# Improving a minibinder against a tetratricopeptide repeat domain protein, mutation by mutation

The target is a tetratricopeptide repeat domain protein from Bacteroidota.

Target sequence: MSDSCIKHIEDYWKSKTGVSNELFNQGSFNEALLGYKEALYRAETLNNHFFDCIRVGIPFMQVYIISCNNIAYTYEVLGSKKEAKYMLRRVLYYLVDLLKHKKVKVTLVQTELKRAYLAYLQFAEKNEDPENKHKEEFQLLSQELNDVLAQVP

Starting binder, 63 residues: MLEFLIKEGLLEFLKIFKPYLNFMNPKEKKFFIKIFEKYADMSFSEFLKMSYEEQLEIIEKIK

Here is the predicted structure of the unmutated complex.
Amino acid sequence: MSDSCIKHIEDYWKSKTGVSNELFNQGSFNEALLGYKEALYRAETLNNHFFDCIRVGIPFMQVYIISCNNIAYTYEVLGSKKEAKYMLRRVLYYLVDLLKHKKVKVTLVQTELKRAYLAYLQFAEKNEDPENKHKEEFQLLSQELNDVLAQVP
Amino acid sequence: MLEFLIKEGLLEFLKIFKPYLNFMNPKEKKFFIKIFEKYADMSFSEFLKMSYEEQLEIIEKIK
Repeated sequence: MSDSCIKHIEDYWKSKTGVSNELFNQGSFNEALLGYKEALYRAETLNNHFFDCIRVGIPFMQVYIISCNNIAYTYEVLGSKKEAKYMLRRVLYYLVDLLKHKKVKVTLVQTELKRAYLAYLQFAEKNEDPENKHKEEFQLLSQELNDVLAQVP
Repeated sequence: MLEFLIKEGLLEFLKIFKPYLNFMNPKEKKFFIKIFEKYADMSFSEFLKMSYEEQLEIIEKIK
């Protein structure tokens, strides 16, 4: 893909994300959600062309994380807790996959993984009854994350 | 432990991805700014007015 083409995809992502953030600030959460999903589609396209992104300096990992988080927090405001949780877990699995395939510098992925895991825990603490916490899910996720983080120098 | 992980994520983001902060959801952006101001002991608006090299010096002090 040409440098101009991949840059236009990033510019579309920036424009759509910015408009959606304005809608979110205005309380237009359903419209913001739709815009954030359109931005996520562009973030996915950038990730499918990660080599072109590296060449031109597009941070495809951060673009993807921001898009997923934007959707998650909009779902949270709408009371759609299951959908919000799903989006936050999607970030975790995405980052674990990046570590396995070594598409991004390991220390950068580890830093984002720690941050994403914290955001997931904070979401669960705020929105889930301690008695209804998915202990098995947390334990399996924590073990997978610990294993991945321990394998990297 | 959790506070340490927040701080590390903030520092790395500000070093490499600061231009993308404005694309974060307003709720997440506000949280990041709050954490920055706690650890840097300065306003985020003052930080943004600094040169890139001055910003890096502030970030290194937080560590």

Everything below, structures and outcomes alike, is a computer prediction of binding; none of it was measured in an assay.

## Step 1: G9I, F17Y, N25H

In the starting binder, G9 on helix 1 only grazes the target's T111 and R115. F17, on the same helix, lies against the target's Q62. N25, in the loop after the helix, sits among the target's F24, N70 and Y73, and its backbone hydrogen-bonds to N70.

If the binder is given G9I, F17Y and N25H together, it will likely bind the target much better, so all three are carried forward. In the model, I9 rests on R115, and Y17 adds hydrogen bonds to the target's E112 and R115. H25 keeps N25's contacts. The tyrosine hydroxyl probably helps beside charged residues, but the three gains can't be separated.

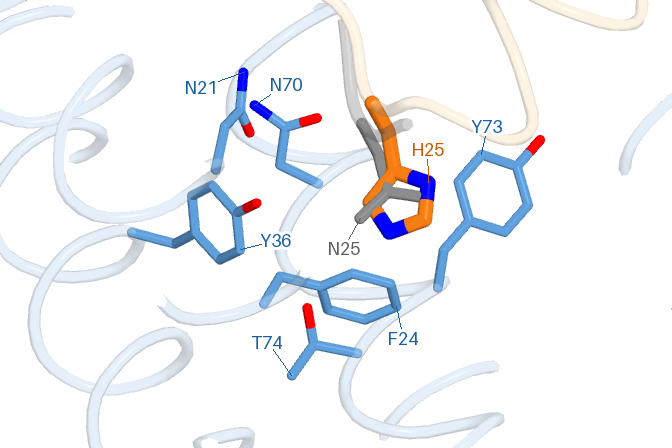
Close-up of N25H, with the old side chain in gray, the new one in orange, and the target's N21, F24, Y36, N70, Y73 and T74 in blue. In every panel, a dashed line is a polar contact in that particular model; the description keeps to bonds found in a majority of the models.

## Step 2: F13L

F13 is on helix 1 and has no lasting contact with the target.

Now, when it comes to F13L, predicted binding to the target gets better, and L13 is kept. It has no lasting contact either, and a few contacts around F23 and H25 even disappear. The contacts don't explain the gain; an effect within the binder itself is possible, but that is a guess.

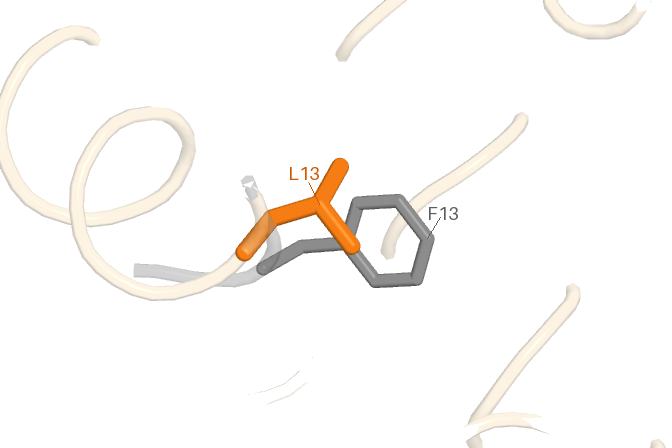
Close-up of F13L; no target residue is close enough to be drawn.

## Step 3: F23M

F23, near the end of helix 1, packs against the target's W13, K14 and T17, while its backbone hydrogen-bonds to N70.

Benchmarked against the best design so far, the F23M variant ranked lower for predicted binding, so F23 stays. M23 has the same listed contacts, so they don't account for the drop. One plausible reason is that methionine lacks the aromatic ring that F23 offers to W13.

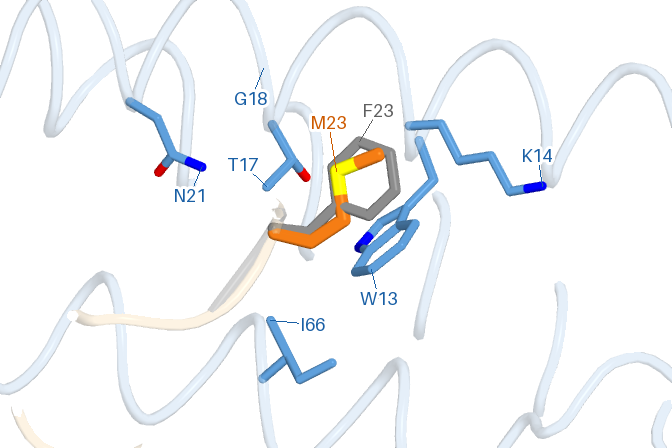
Close-up of F23M with the target's W13, K14, T17, G18, N21 and I66.

## Step 4: M1N, E8D, E28F

M1 touches nothing on the target, and E8 on helix 1 only brushes T107 and T111. E28, on helix 2, does more: it hydrogen-bonds to the target's N69, packs on N69 and Y73, and forms a salt bridge with R115.

Entry for the M1N, E8D, E28F variant of this binder. Predicted verdict: badly impaired binder. It is dropped. F28 still lies on R115 but loses the rest, and D8 touches nothing. Losing a negative charge beside R115 probably hurts, though the trio can't be split.

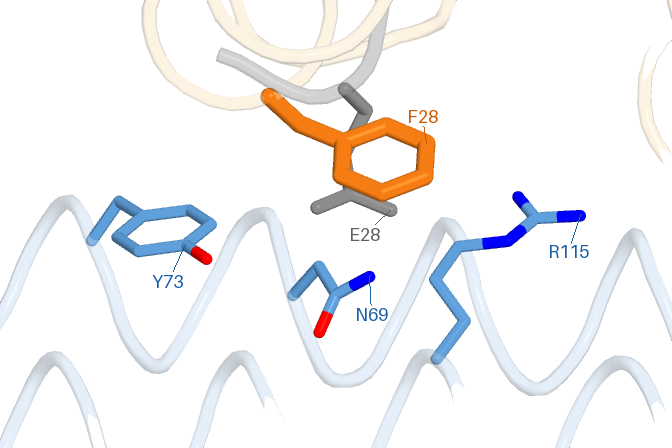
Close-up of E28F with the target's N69, Y73 and R115.

## Step 5: E12H, M24F, F31E

E12, on helix 1, packs on the target's L108 and E112 and hydrogen-bonds to Q62, but its negative charge sits close to that of E112. M24, in the loop, packs on I66. F31, on helix 2, rests on R115.

Looking at E12H, M24F and F31E together, the predicted binding verdict is favorable, and all three are carried forward. H12 now hydrogen-bonds to E112 and packs on L108, T111 and E112. F24 keeps I66 and adds a backbone hydrogen bond to the target's N21. E31 has no lasting contact. Relieving the repulsion at E112 likely helps, but no single mutation can claim the gain.

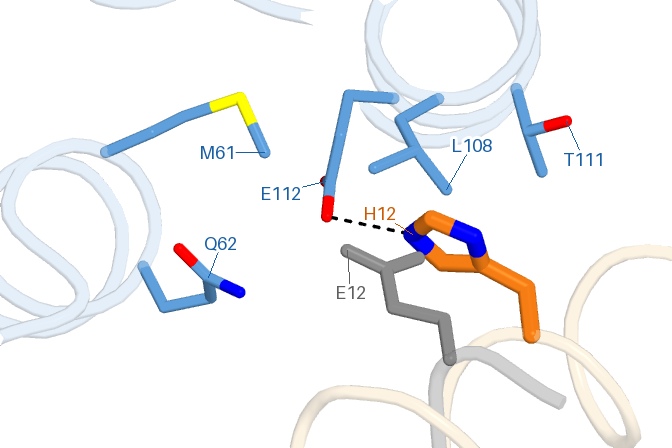
Close-up of E12H with the target's M61, Q62, L108, T111 and E112.

## Step 6: L5M, E8Y, E28K

In the best design so far, L5 packs on the target's K114. E8 now forms a salt bridge with K114 and also hydrogen-bonds to and packs on T111. E28 packs on Y73 and pairs with R115.

If the binder is given L5M, E8Y and E28K, it will likely bind the target worse, so none is kept. Y8 holds on to T111 and K28 to Y73, but both salt bridges are gone, and M5 only grazes L118. Removing two negative charges from a positively charged patch is a likely cause.

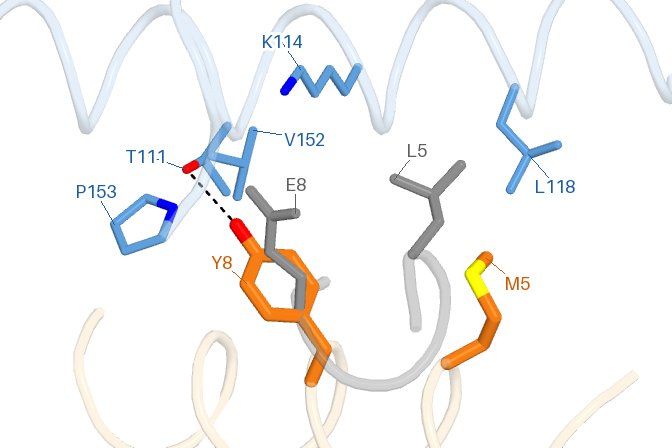
Close-up of L5M and E8Y with the target's T111, K114, L118, V152 and P153.

## Step 7: Y20K

Y20, toward the end of helix 1, packs on the target's W13, K14, P59 and V63 and hydrogen-bonds to E10.

Now, when it comes to Y20K, predicted binding to the target gets worse, and Y20 stays. K20 reaches only P59 and Q62. Lysine has no ring to lay against W13, and its charge is probably unwelcome near K14.

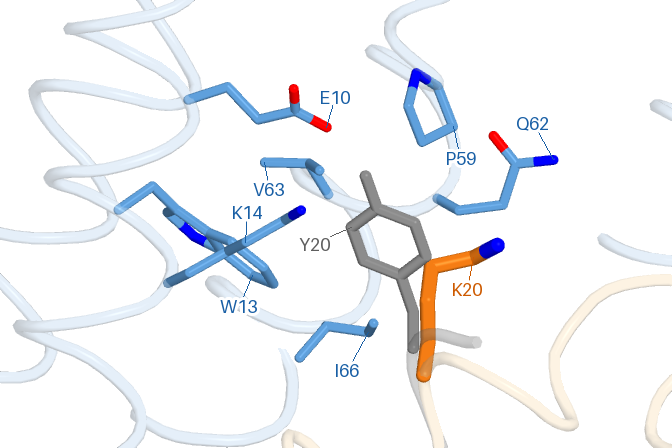
Close-up of Y20K with the target's E10, W13, K14, P59, Q62, V63 and I66.

## Step 8: F23M, P26A, K27L

F23 has its contacts with W13, K14 and T17. P26, at the start of helix 2, packs on the target's N21, F24 and N25. K27, next to it, lies along F24 and V77.

Benchmarked against the best design so far, the F23M, P26A, K27L variant ranked lower for predicted binding and is set aside. A26 keeps only the target's F24, while L27 trades V77 for Y73. M23 also adds I66, yet F23M had already lost ground alone. Alanine's smaller size may add to the loss.

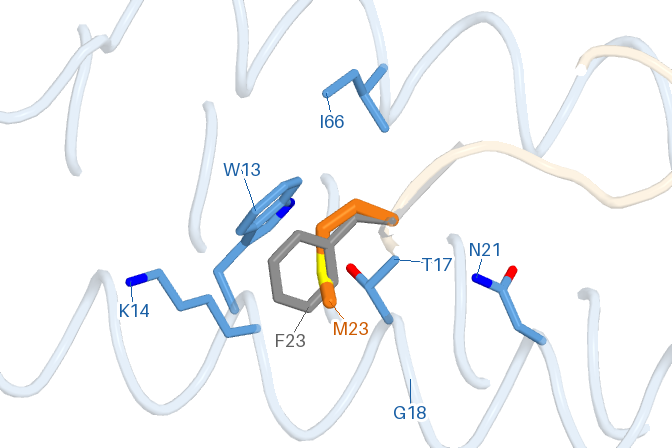
Close-up of F23M with the target's W13, K14, T17, G18, N21 and I66.

## Step 9: E8K, K27E, E28R

E8 and E28 hold the salt bridges to the target's K114 and R115, and K27 packs on F24 and V77.

Entry for the E8K, K27E, E28R variant of this binder. Predicted verdict: badly impaired binder. It is not kept. K8 loses all lasting contact, E27 keeps only the target's F24, and R28 only Y73. Putting positive charges opposite K114 and R115 most likely causes repulsion, although K27E may contribute.

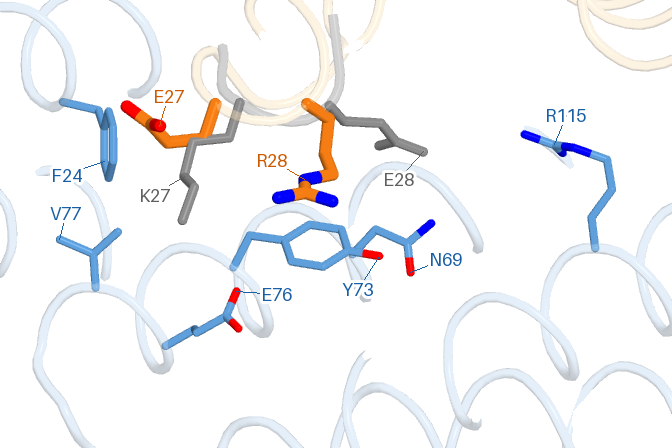
Close-up of K27E and E28R with the target's F24, N69, Y73, E76, V77 and R115.

## Step 10: F24V

The binder's F24, in the loop, packs on I66 and makes a backbone hydrogen bond to the target's N21.

Looking at F24V, the predicted binding verdict is strongly unfavorable, so F24 stays. V24 retains both contacts, while L5 loses K114, L13 loses R115 and I16 loses its backbone bond to Q62. The local contacts don't explain so large a drop; valine's smaller, non-aromatic side chain may simply fill the site less well.

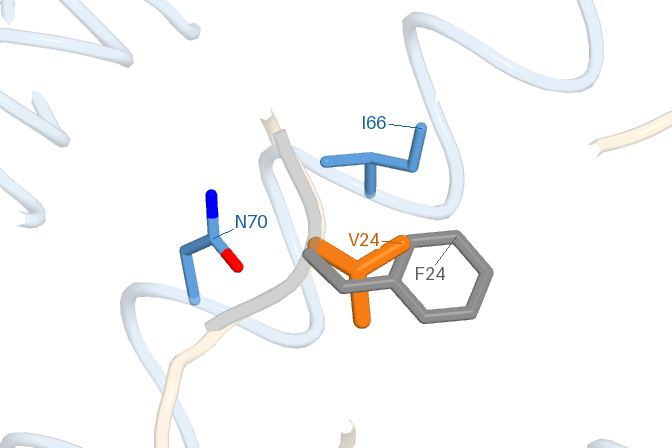
Close-up of F24V with the target's I66 and N70.

## Step 11: I9D, L13Y, H25S

I9 and L13 both rest on the target's R115. H25 packs among F24, Y36, N70 and Y73, hydrogen-bonds to T74, and bonds to N70 through its backbone.

If the binder is given I9D, L13Y and H25S, it will likely bind the target much worse, and the trio is dropped. The model no longer places the binder reliably, so there are no new contacts to read. Serine is probably too small to replace histidine among those aromatic neighbors, but the share of each mutation is unknown.

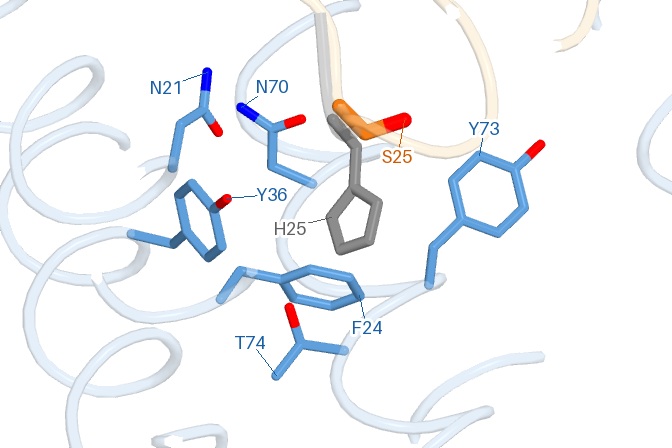
Close-up of H25S with the target's N21, F24, Y36, N70, Y73 and T74.

## Step 12: L5A, F23Y, H25Y

L5 packs on K114, F23 on W13, K14 and T17, and H25 fills the pocket around the target's Y36 and Y73.

Now, when it comes to L5A, F23Y and H25Y, predicted binding to the target gets much worse, and all three are rejected. Again there is no trustworthy placement to examine. Both tyrosines keep an aromatic ring, so losing aromaticity can't be the reason; the cause stays open.

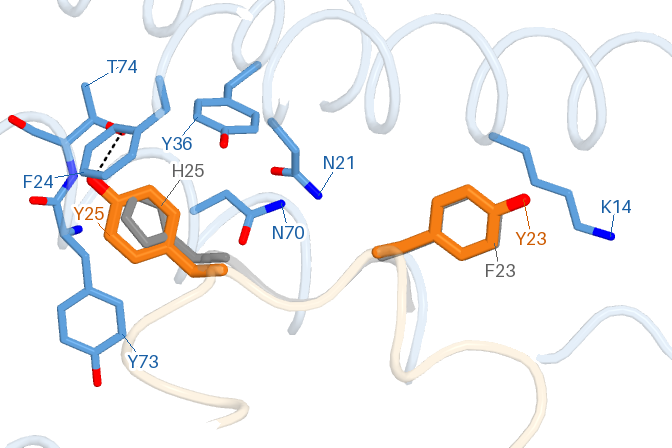
Close-up of F23Y and H25Y with the target's K14, N21, F24, Y36, N70, Y73 and T74.

## Step 13: L13K, I16H, F23W

L13 packs on R115. I16, on helix 1, packs on the target's Q62 and L108 and bonds to Q62 through its backbone. F23 sits against W13, K14 and T17.

Benchmarked against the best design so far, the L13K, I16H, F23W variant ranked about equally for predicted binding, so the earlier design stands. W23 keeps F23's packing, and its side chain hydrogen-bonds to the backbone of K14. Against that, H16 loses Q62, and K13 brings a like charge to R115. Gains and losses may roughly cancel.

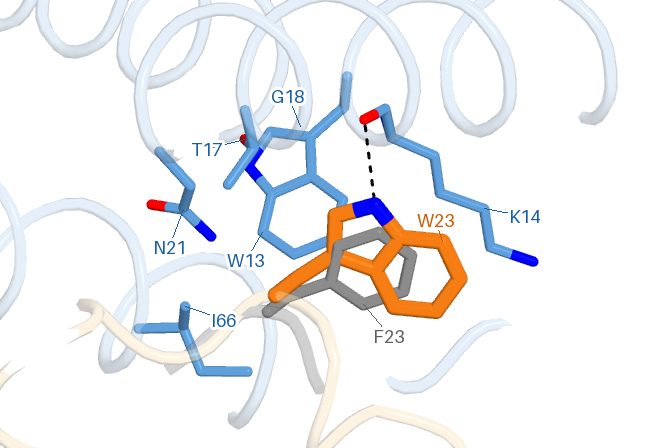
Close-up of F23W with the target's W13, K14, T17, G18, N21 and I66.

## Step 14: I9G, H12E, F24K

I9 covers R115, H12 packs on L108, T111 and E112 and hydrogen-bonds to E112, and the binder's F24 packs on I66.

Entry for the I9G, H12E, F24K variant of this binder. Predicted verdict: badly impaired binder. It is not carried forward. The predicted complex is too uncertain to yield contacts. H12E would bring back a negative charge near E112, and F24K would put a charge beside greasy I66; either could hurt.

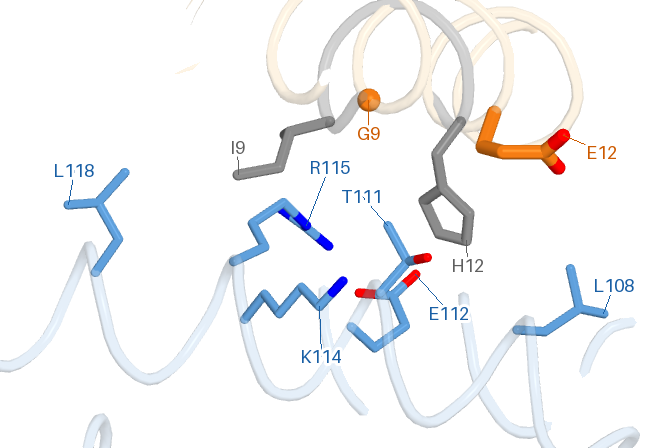
Close-up of I9G and H12E, the variant laid onto the earlier design's pose, with the target's L108, T111, E112, K114, R115 and L118.

## Step 15: P26V

P26 opens helix 2 and packs on the target's N21, F24 and N25.

Looking at P26V, the predicted binding verdict is unfavorable, and P26 stays. V26 touches only the target's F24, and K27 loses its own hold on that residue. Valine lacks proline's rigid ring, which may be what keeps this turn well placed.

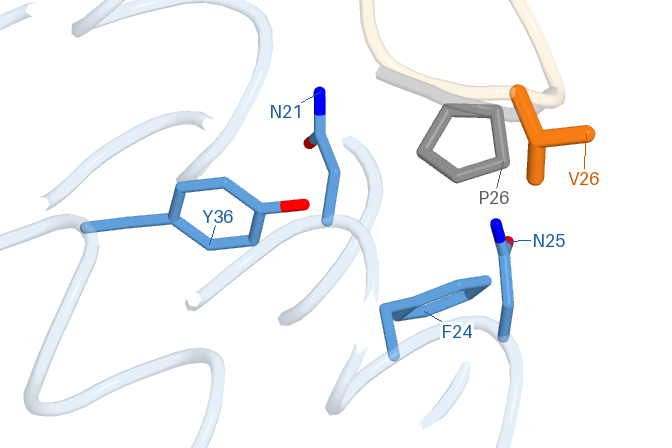
Close-up of P26V with the target's N21, F24, N25 and Y36.

## Step 16: I9V, Y20R, H25Y

I9 rests on R115, Y20 packs on W13, K14, P59 and V63 and bonds to E10, and H25 sits in its aromatic pocket.

If the binder is given I9V, Y20R and H25Y, it will likely bind the target much worse, so none is adopted. No dependable pose emerges. Arginine at 20, like the earlier lysine, swaps a ring for a positive charge near K14, which probably contributes.

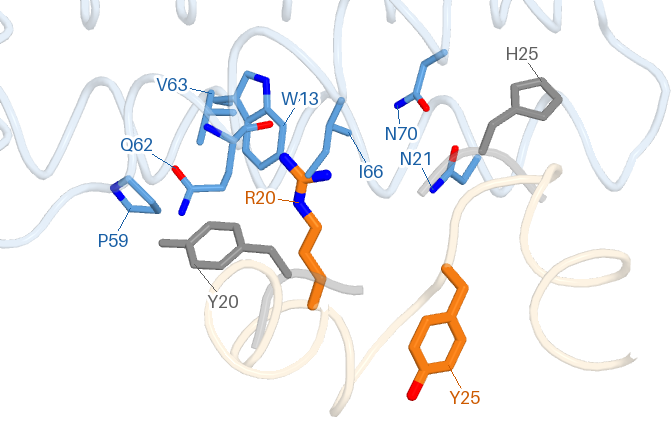
Close-up of Y20R and H25Y, the variant laid onto the earlier design's pose, with the target's W13, N21, P59, Q62, V63, I66 and N70.

## Step 17: E8K, P26V, E28Q

E8 pairs with K114, E28 with R115, and P26 packs on N21, F24 and N25.

Now, when it comes to E8K, P26V and E28Q, predicted binding to the target gets much worse, and the set is discarded. K8 has no lasting contact, V26 keeps only the target's F24, and Q28 packs on N69 and Y73 without a salt bridge. P26V was already harmful alone; losing both charge pairs probably deepens the drop.

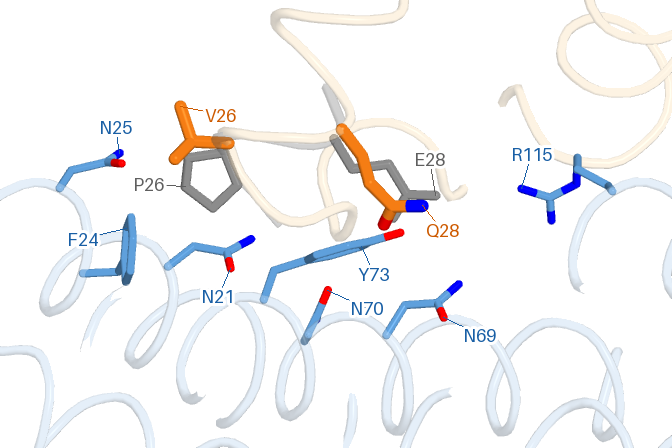
Close-up of P26V and E28Q with the target's N21, F24, N25, N69, N70, Y73 and R115.

## Step 18: I9G

I9, midway along helix 1, packs on the target's R115.

Benchmarked against the best design so far, the I9G variant ranked lower for predicted binding, and I9 stays. G9 touches nothing, L5 loses K114, and E8 loses its bonds to T111 and K114. Glycine has no side chain to cover R115 and tends to loosen helices, which may disturb these neighbors.

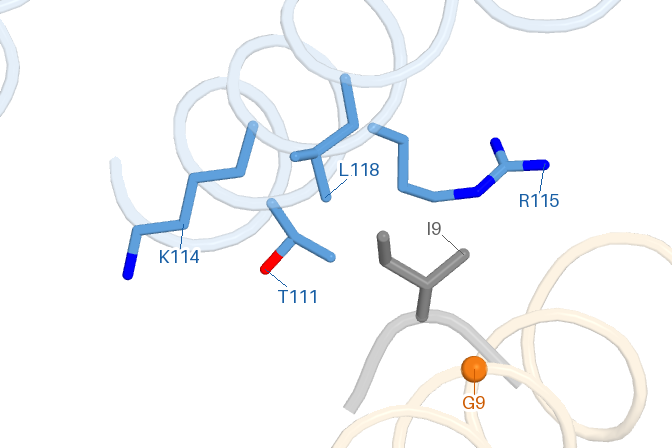
Close-up of I9G with the target's T111, K114, R115 and L118.

## The final design

The overall best is the design from step 5, carrying G9I, E12H, F13L, F17Y, M24F, N25H and F31E. It is predicted to bind much better than the starting binder.

Final sequence: MLEFLIKEILLHLLKIYKPYLNFFHPKEKKEFIKIFEKYADMSFSEFLKMSYEEQLEIIEKIK

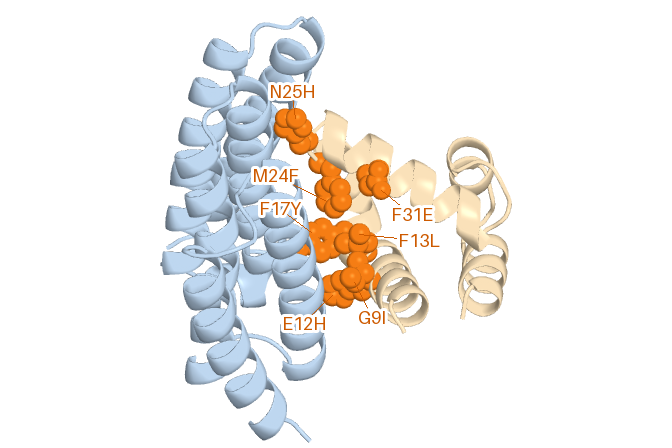
The whole final complex, target pale blue and binder pale orange, with the side chains that differ from the start as orange spheres.

## What this target wants from a binder

The predictions favor an aromatic anchor where helix 1 ends and the loop begins. Position 20 wants tyrosine, not lysine. Position 23 wants a ring: methionine loses ground, while tryptophan is tolerated in a neutral set. Position 24 favors phenylalanine over valine. Histidine at 25 has the richest contacts, though its replacements were only tried in groups. Proline at 26 beats valine.

Along helix 1, position 9 needs a greasy side chain over R115, and glycine is worse. Y17 and H12 both suit E112, but each arrived in a group, so their individual value is unproven. Leucine at 13 helps for reasons the contacts don't show.

Glutamates at 8 and 28 match the target's K114 and R115. Every set that replaced them fared worse, though neither was tested alone. The main things to avoid are positive charges at those two positions, a negative charge facing E112, and small or charged side chains in the aromatic anchor.